The starting design is a nanobody modelled against arsenate reductase from Pseudomonadota. It sits along one of the target's helices, with its CDR2 region on the helix face and its CDR3 loop reaching the stretch of chain that follows. Every structure and binding outcome here is computed, and none is measured.

Target sequence: MLTIYHNPRCSKSRETLALTEAFAAQHGLELNVVDYQKTPLNRQQLAELHQVLQSEGAVSVTAMVRDNEDEFSALQLSNANDAQLLDALASHPKLLQRPIVRFNQRAAIGRPPELVKAILVAP

Starting nanobody: EVQLVESGGGLVQPGGSLTLSCAASGFTISTLPLAWYRQAPGKKRELVAFISYLGILVYMDSVKGRFTISRDNAKNSVYLQMNSLRAEDTAVYYCAAMSFRRKTRSWGQGTLVTVSS

In silico complex, binder last:
Amino acid sequence: MLTIYHNPRCSKSRETLALTEAFAAQHGLELNVVDYQKTPLNRQQLAELHQVLQSEGAVSVTAMVRDNEDEFSALQLSNANDAQLLDALASHPKLLQRPIVRFNQRAAIGRPPELVKAILVAP
Amino acid sequence: EVQLVESGGGLVQPGGSLTLSCAASGFTISTLPLAWYRQAPGKKRELVAFISYLGILVYMDSVKGRFTISRDNAKNSVYLQMNSLRAEDTAVYYCAAMSFRRKTRSWGQGTLVTVSS
């Protein structure tokens, strides 16, 4: 299963989508494009996504959080633990770092977009 | 009505060149990924070339350096320049416009390319 958590207004998200679409086309795969602000992930899905992101090495929950959003300061997340960060992501979808690409049990944050190439390998 | 119409196929000698064109009507291609596929007799349809909305290019290995996909959003068209043609390039060529978000793919009817001496 190939999924991208996408924001159409973000240039890095659009670039990563283009890379992911090319991979899907090349291998005849379905691609699930999720606008995560319209179809938010719940707490359990965020925790699972964090686990899958660690397939390529350690990834902190802070890497999943955009620290330049007003909600980051308003919720005082600079000192939050992982559980608190996942709770905040579930309640405030705008905080989610994007794009994120998942292919089966591997995932990567596309910042820069080229990082997703490491997980976009034929099964 | 949504249509893709391929043209430019024909008979050509090995080493020759052809330009395939595909015109879209009933929809705008400017935000869509576009591709050329081909199908030889008895084979599965395979991706030849892909161009994203942002110009990211994918080519099958056997055509790299010989084929070039391009798009012209003002003419609502996609092209495939085929150079140094070989007998194994003989196939029906199809253009496609794809929406992964809507899970849709629009196909043309195909244009035959025959490479033969």

Residues are numbered sequentially along each chain, not by an antibody scheme. In the binder's CDR2, Leu54 rests on target Glu15, Ile56 on Ala18 and Leu19, Val58 on Ala22, and Phe50 across Glu21, Ala22 and Ala25. Framework Leu47 meets target Ala25 and Gln26. In CDR3, Phe100 lies against target Glu21, Ala24, Ala25 and Leu31, while Arg101 reaches Val33.

Every edit is in the binder. Each variant is built from and compared with the baseline, the best design so far.

## Variant 1: Phe100Leu and Arg101Thr

With Phe100Leu and Arg101Thr in CDR3, predicted affinity falls sharply. The variant has no reliable placement on the target, so its contacts cannot be read. Leucine offers less surface than the ring that spans target Glu21 to Leu31, and threonine may be too short to reach Val33. Either loss could matter. The starting design remains the baseline.

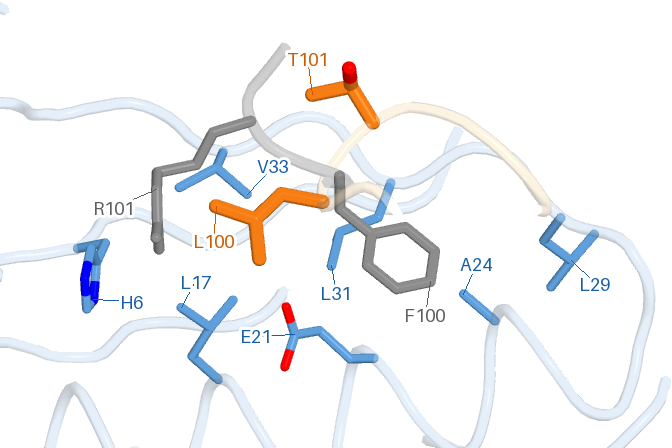
Phe100Leu and Arg101Thr near target Glu21, Ala24, Leu31 and Val33, with old side chains gray, new ones orange and target residues blue. Throughout, dashed lines are the polar contacts of just the one model drawn; the description keeps to bonds found in a majority of the models.

## Variant 2: Phe50Asn and Val58Leu

The CDR2 pair Phe50Asn and Val58Leu is computed to be highly unfavorable and is dropped. Both original residues touch target Ala22, and without them no convincing complex forms in the model. Alanines leave a shallow, nonpolar surface that probably suits a flat ring better than a small polar amide, though the longer leucine may also contribute.

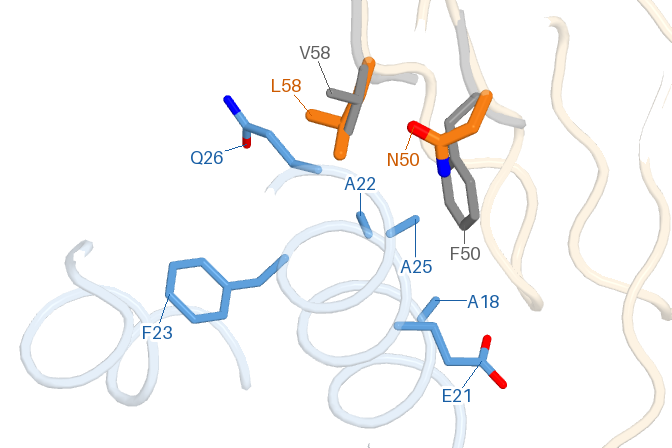
Phe50Asn and Val58Leu, overlaid on the baseline pose, beside target Ala18, Glu21, Ala22 and Ala25.

## Variant 3: Ser52Tyr and Ile56Tyr

Ser52Tyr and Ile56Tyr, both in CDR2, make the modelled interaction much weaker. In the baseline, Ser52 grazes target Ala18, and Ile56 lies on Ala18 and Leu19. Two bulky rings may not fit so close to the helix, although the variant's position is too uncertain to confirm crowding. Neither edit is kept.

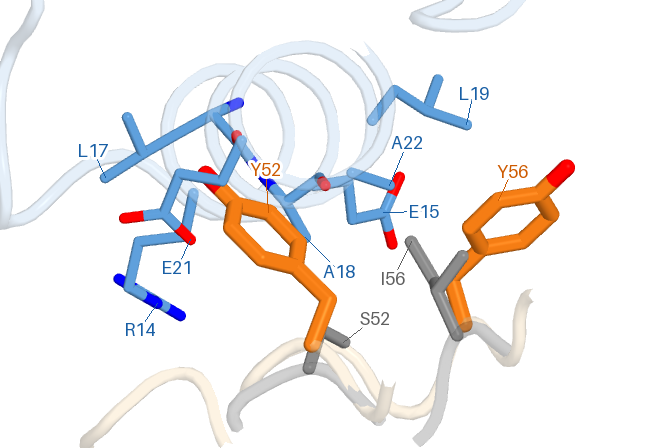
Ser52Tyr and Ile56Tyr, overlaid on the baseline pose, near target Glu15, Ala18 and Leu19.

## Variant 4: Phe50Ile and Tyr53Phe

Predicted affinity falls steeply when CDR2 receives Phe50Ile and Tyr53Phe, so the baseline stands. No dependable pose emerges. Binder Tyr53 only brushes target Arg14, whereas Phe50 covers Glu21, Ala22 and Ala25, which makes position 50 the likelier cause. If so, hydrophobicity alone is insufficient there, perhaps because branched isoleucine cannot reproduce a ring's broad face.

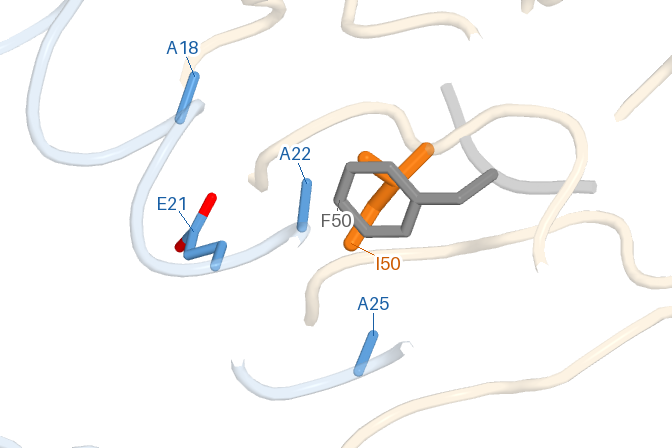
Phe50Ile beside target Ala18, Glu21, Ala22 and Ala25.

## Variant 5: Phe50Asn and Met98Leu

Phe50Asn returns with Met98Leu in CDR3, and the modelled interaction gets far weaker. The binding geometry is again unresolved, and the pair is discarded. Binder Met98 has only a glancing contact with target Ala25 to lose. Similar results with different partner edits point toward the missing Phe50 ring, although no variant changes it alone.

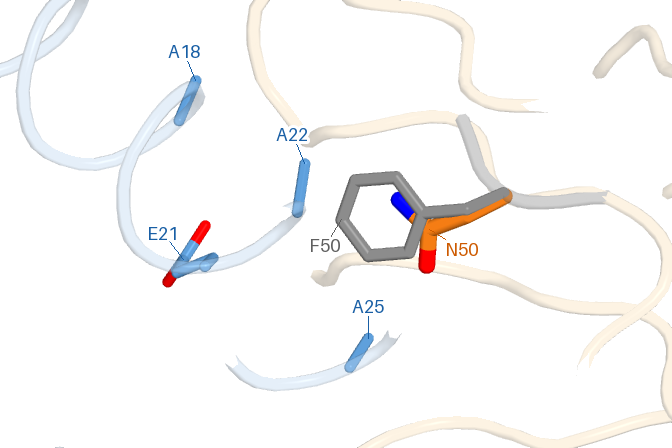
Phe50Asn, overlaid on the baseline pose, facing target Ala18, Glu21, Ala22 and Ala25.

## Variant 6: Val58Ser and Lys103Leu

Combining Val58Ser in CDR2 with Lys103Leu in CDR3 is computed to be very unfavorable. The model cannot place this variant with confidence. Serine puts a hydroxyl where valine gives target Ala22 a nonpolar partner, and leucine removes a positive charge that skims target Glu30, Leu31 and Asn32. Both are plausible costs, and the baseline is unchanged.

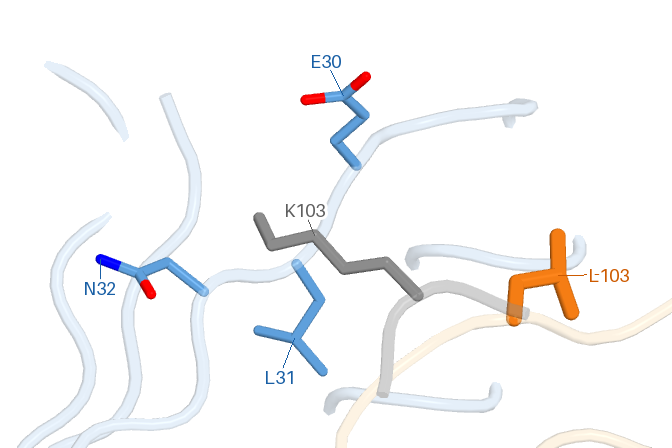
Lys103Leu, overlaid on the baseline pose, next to target Glu30, Leu31 and Asn32.

## Variant 7: Leu54Tyr and Val58Pro

With Leu54Tyr and Val58Pro in CDR2, predicted affinity rises. Where leucine rests on target Glu15, tyrosine lies against His6, Pro8, Arg14 and Leu17 and hydrogen-bonds to His6. Its long ring and polar tip appear to suit this mixed surface. Pro58, by contrast, only skims target Ala18 and Ala22.

Elsewhere, binder Tyr37 gains a hydrogen bond to the backbone of target Ala25, and the backbone of binder Tyr53 gains one to target Glu21. The contacts suggest that Tyr54 drives the gain, but this pair alone cannot establish it. Both edits enter the baseline.

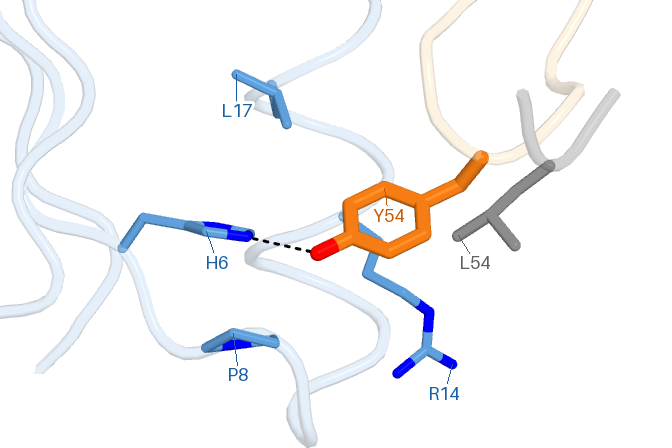
Leu54Tyr among target His6, Pro8, Arg14 and Leu17, with the old binder overlaid on the new pose.

## Variant 8: Phe100Trp and Arg105Gln

The CDR3 edits Phe100Trp and Arg105Gln leave predicted affinity about level. Tryptophan keeps phenylalanine's contacts with target Glu21, Ala24 and Leu31 and adds a hydrogen bond to Glu21, which binder Pro33 now also touches. Gln105 gives up arginine's light contacts around the helix end. A larger aromatic thus seems tolerated at position 100, but the pair brings no net gain and is not kept.

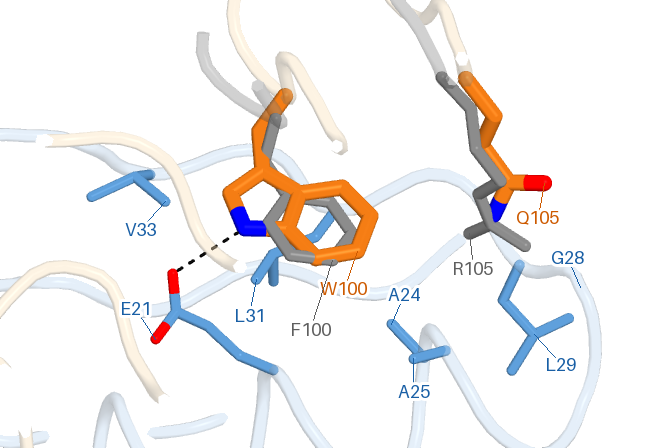
Phe100Trp and Arg105Gln with target Glu21, Ala24, Ala25, Gly28 and Leu31.

## Variant 9: Phe100Lys and Arg105Ile

At the same positions, Phe100Lys and Arg105Ile weaken the modelled interaction greatly and are set aside. No trustworthy pose remains. Lysine might seem a good partner for target Glu21, but this site also includes nonpolar Ala24 and Leu31, which a flexible, charged chain probably covers poorly. A contribution from Ile105 cannot be excluded.

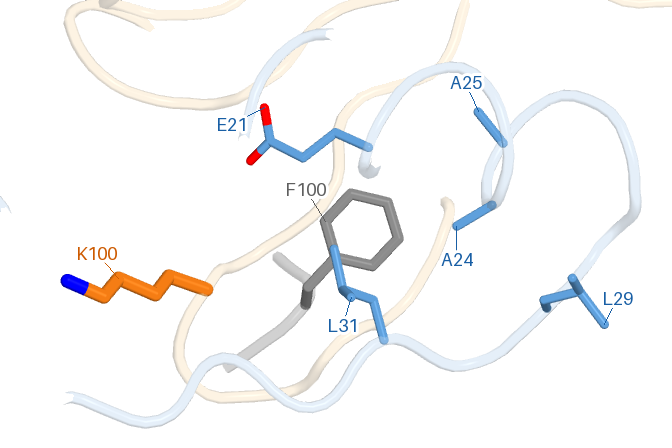
Phe100Lys, overlaid on the baseline pose, near target Glu21, Ala24 and Leu31.

## Variant 10: Tyr54Arg and Phe100Leu

Tyr54Arg in CDR2 and Phe100Leu in CDR3 bring a large fall in predicted affinity. The variant loses a ring at each end of the interface, and its placement becomes uncertain. Arg54 would put positive charge beside target Arg14, while Leu100 would offer less surface to Ala24 and Leu31. The effects cannot be separated, and variant 7 remains the baseline.

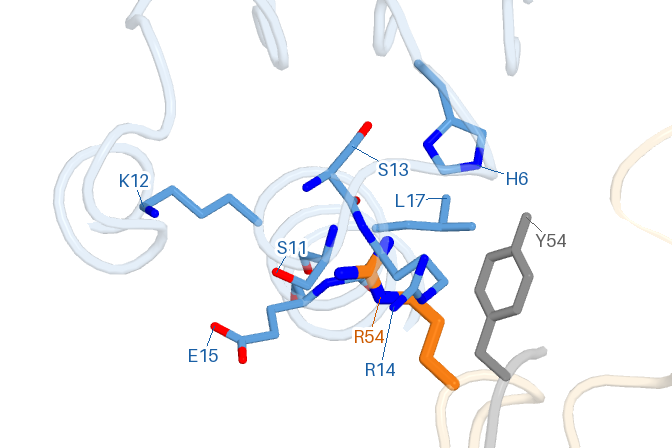
Tyr54Arg, overlaid on the baseline pose, near target His6, Arg14, Glu15 and Leu17.

## Variant 11: Pro58Val

Pro58Val restores the original CDR2 residue, and the modelled interaction gets stronger. Valine sits against target Ala18 and Ala22, which proline only grazes, so its branched shape seems the better fit. Binder Met60 now meets target Gln26, and Phe100 gains contact with Ala25 and a backbone-to-backbone hydrogen bond with Leu31. The hydrogen bonds from binder Tyr53 and Tyr54 disappear, as does the contact of Phe50 with target Ala25.

This becomes the baseline. It differs from the start only by Leu54Tyr, which isolates that edit as favorable in the model, even without the bond to target His6.

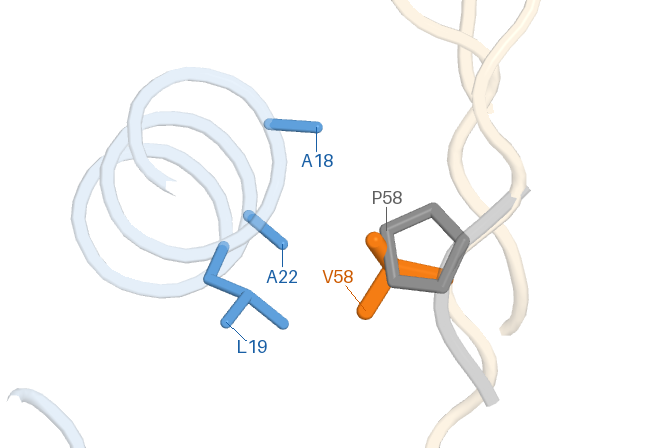
Pro58Val against target Ala18, Leu19 and Ala22.

## Variant 12: Val58Leu and Lys103Arg

Val58Leu in CDR2 with Lys103Arg in CDR3 is computed to be unfavorable and is not carried forward. Leu58 keeps target Ala18 but trades Ala22 for Leu19, and Arg103 keeps Glu30 but loses Leu29. Binder Leu47, Ile56 and Met60 lose contact with target Ala25, Arg14 and Gln26, respectively. The contacts lost in variant 11 return, yet do not compensate. The larger side chains may shift how the binder sits.

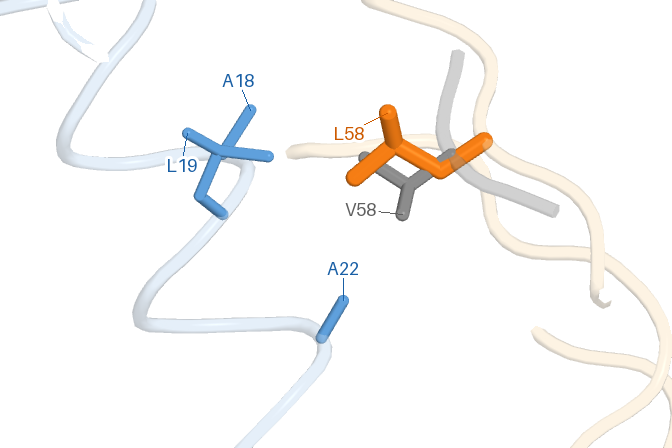
Val58Leu beside target Ala18, Leu19 and Ala22.

## Variant 13: Met98Ile

Predicted affinity is essentially unchanged by Met98Ile in CDR3. Methionine rests on target Ala25 in this baseline, whereas the shorter isoleucine hardly reaches it. Binder Lys103 gains a salt bridge with target Glu30, but Phe100 loses its Ala25 contact and its backbone bond to Leu31. Gains and losses appear to cancel, and the baseline keeps methionine.

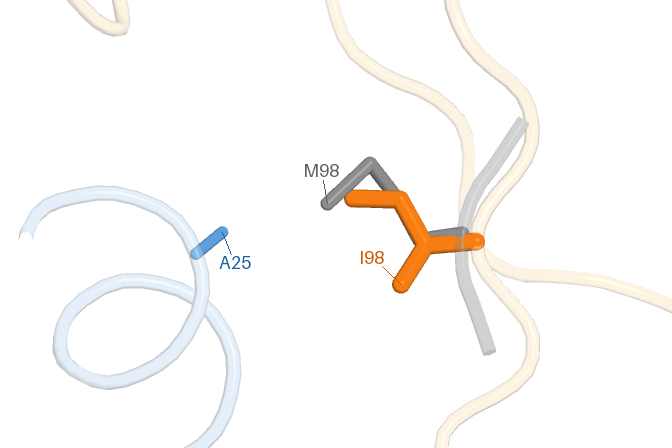
Met98Ile next to target Ala25.

## Variant 14: Phe50Leu and Tyr54Thr

The modelled interaction gets weaker with Phe50Leu and Tyr54Thr in CDR2. Leu50 retains target Glu21 but loses Ala18 and Ala22, while Thr54 retains Arg14 but loses Leu17. Binder Met60 also leaves target Gln26. Binder Ser52 gains a hydrogen bond to Glu21 and Tyr53 picks up Leu17, apparently too little to replace the two rings. Neither edit is kept.

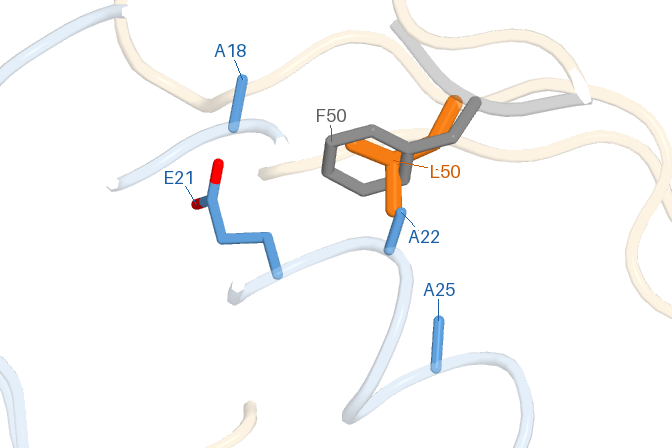
Phe50Leu facing target Ala18, Glu21, Ala22 and Ala25.

## Variant 15: Leu57Pro and Met98Ile

When Leu57Pro in CDR2 accompanies Met98Ile, predicted affinity rises, and both edits join the baseline. Ile98 again loosens the contact with target Ala25, and binder Lys103 again forms a salt bridge with Glu30. Binder Phe50 gains target Ala25 as Phe100 and Leu47 lose it, and Leu47 also loses Ala22.

Since Met98Ile alone is neutral, proline appears to make the difference, by itself or with isoleucine. Position 57 has no steady target contact before or after, so the contacts do not explain this. Proline may restrict the backbone to a useful shape.

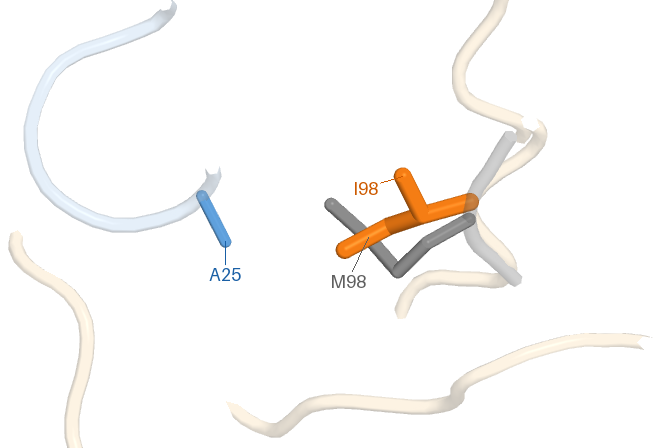
Met98Ile in this variant, beside target Ala25.

## Variant 16: Tyr54Asp and Arg105Tyr

Tyr54Asp in CDR2 and Arg105Tyr in CDR3 are computed to be roughly neutral together, so the baseline holds. Aspartate replaces tyrosine's packing against target Arg14 with a salt bridge, suggesting that an opposite charge can stand in for the ring. Tyr105, like arginine, only brushes target Ala24 and Ala25. Binder Leu47 regains Ala25, and Phe50 takes up Ala18 as Ser52 leaves it.

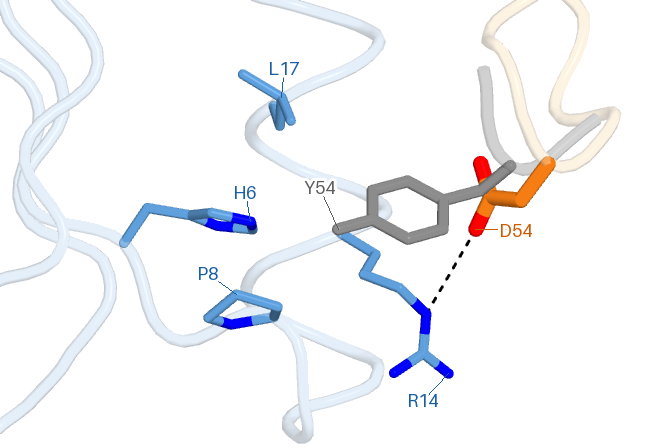
Tyr54Asp with target His6, Pro8, Arg14 and Leu17.

## Variant 17: Ile29Phe and Arg101Thr

After Ile29Phe in CDR1 and Arg101Thr in CDR3, the modelled interaction is about as strong as before. Neither position has a lasting target contact in the baseline or the variant, and the edits are not kept. The tolerance of Arg101Thr hints that Phe100Leu is the costlier edit in variant 1, although Arg101 does touch the target in the starting design.

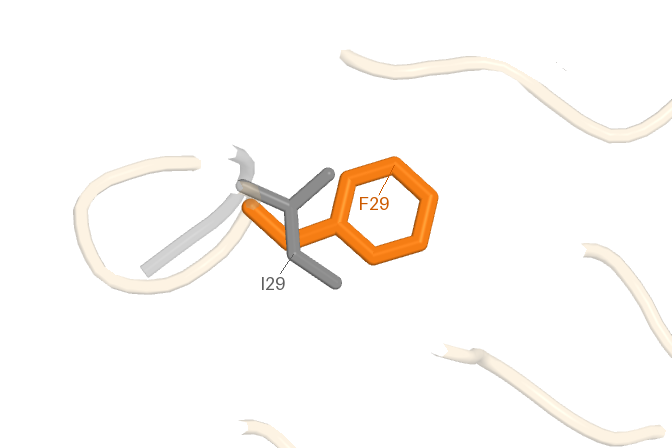
Ile29Phe, with no target residue close enough to be drawn.

## What the target wants

The best design overall is variant 15, which carries Leu54Tyr, Leu57Pro and Met98Ile. Its predicted affinity is far above that of the start, and its interface is modelled with confidence.

Final nanobody: EVQLVESGGGLVQPGGSLTLSCAASGFTISTLPLAWYRQAPGKKRELVAFISYYGIPVYMDSVKGRFTISRDNAKNSVYLQMNSLRAEDTAVYYCAAISFRRKTRSWGQGTLVTVSS

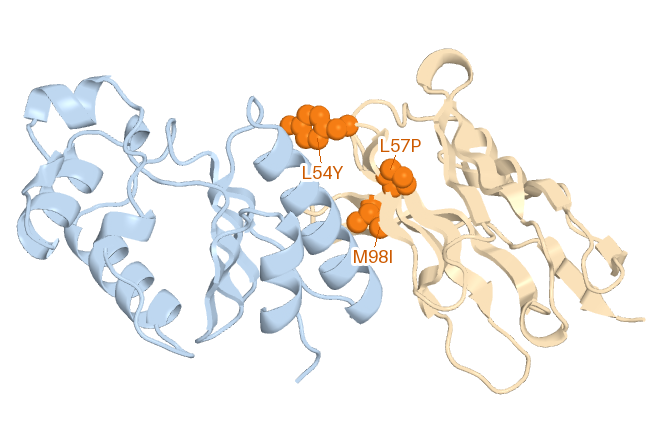
The final complex, with the target pale blue, the binder pale orange and the side chains that differ from the start as orange spheres.

The predictions favor a binder that covers the target's alanine-rich helix with broad, nonpolar side chains. Binder Phe50 spans target Glu21, Ala22 and Ala25, and Phe100 lies on Glu21, Ala24 and Leu31, where tryptophan also appears acceptable. Compact branched residues complete this surface, with Ile56 on target Arg14, Glu15 and Ala18, and Val58 on Ala18, Leu19 and Ala22. From the framework, Tyr37 hydrogen-bonds to the backbone of target Ala25, while Leu47 and Met60 meet Gln26.

At the edges, the predictions favor partners for the target's charges: tyrosine or perhaps aspartate at binder position 54 for Arg14, and lysine at 103 for Glu30. They also favor Pro57 alongside Ile98, probably for an indirect reason.

The changes to avoid, judged mostly from paired edits, are loss of the aromatic ring at binder position 50 or 100, bulky rings at 52 and 56 together, positive charge at 54, and replacement of Val58 with proline, serine or leucine.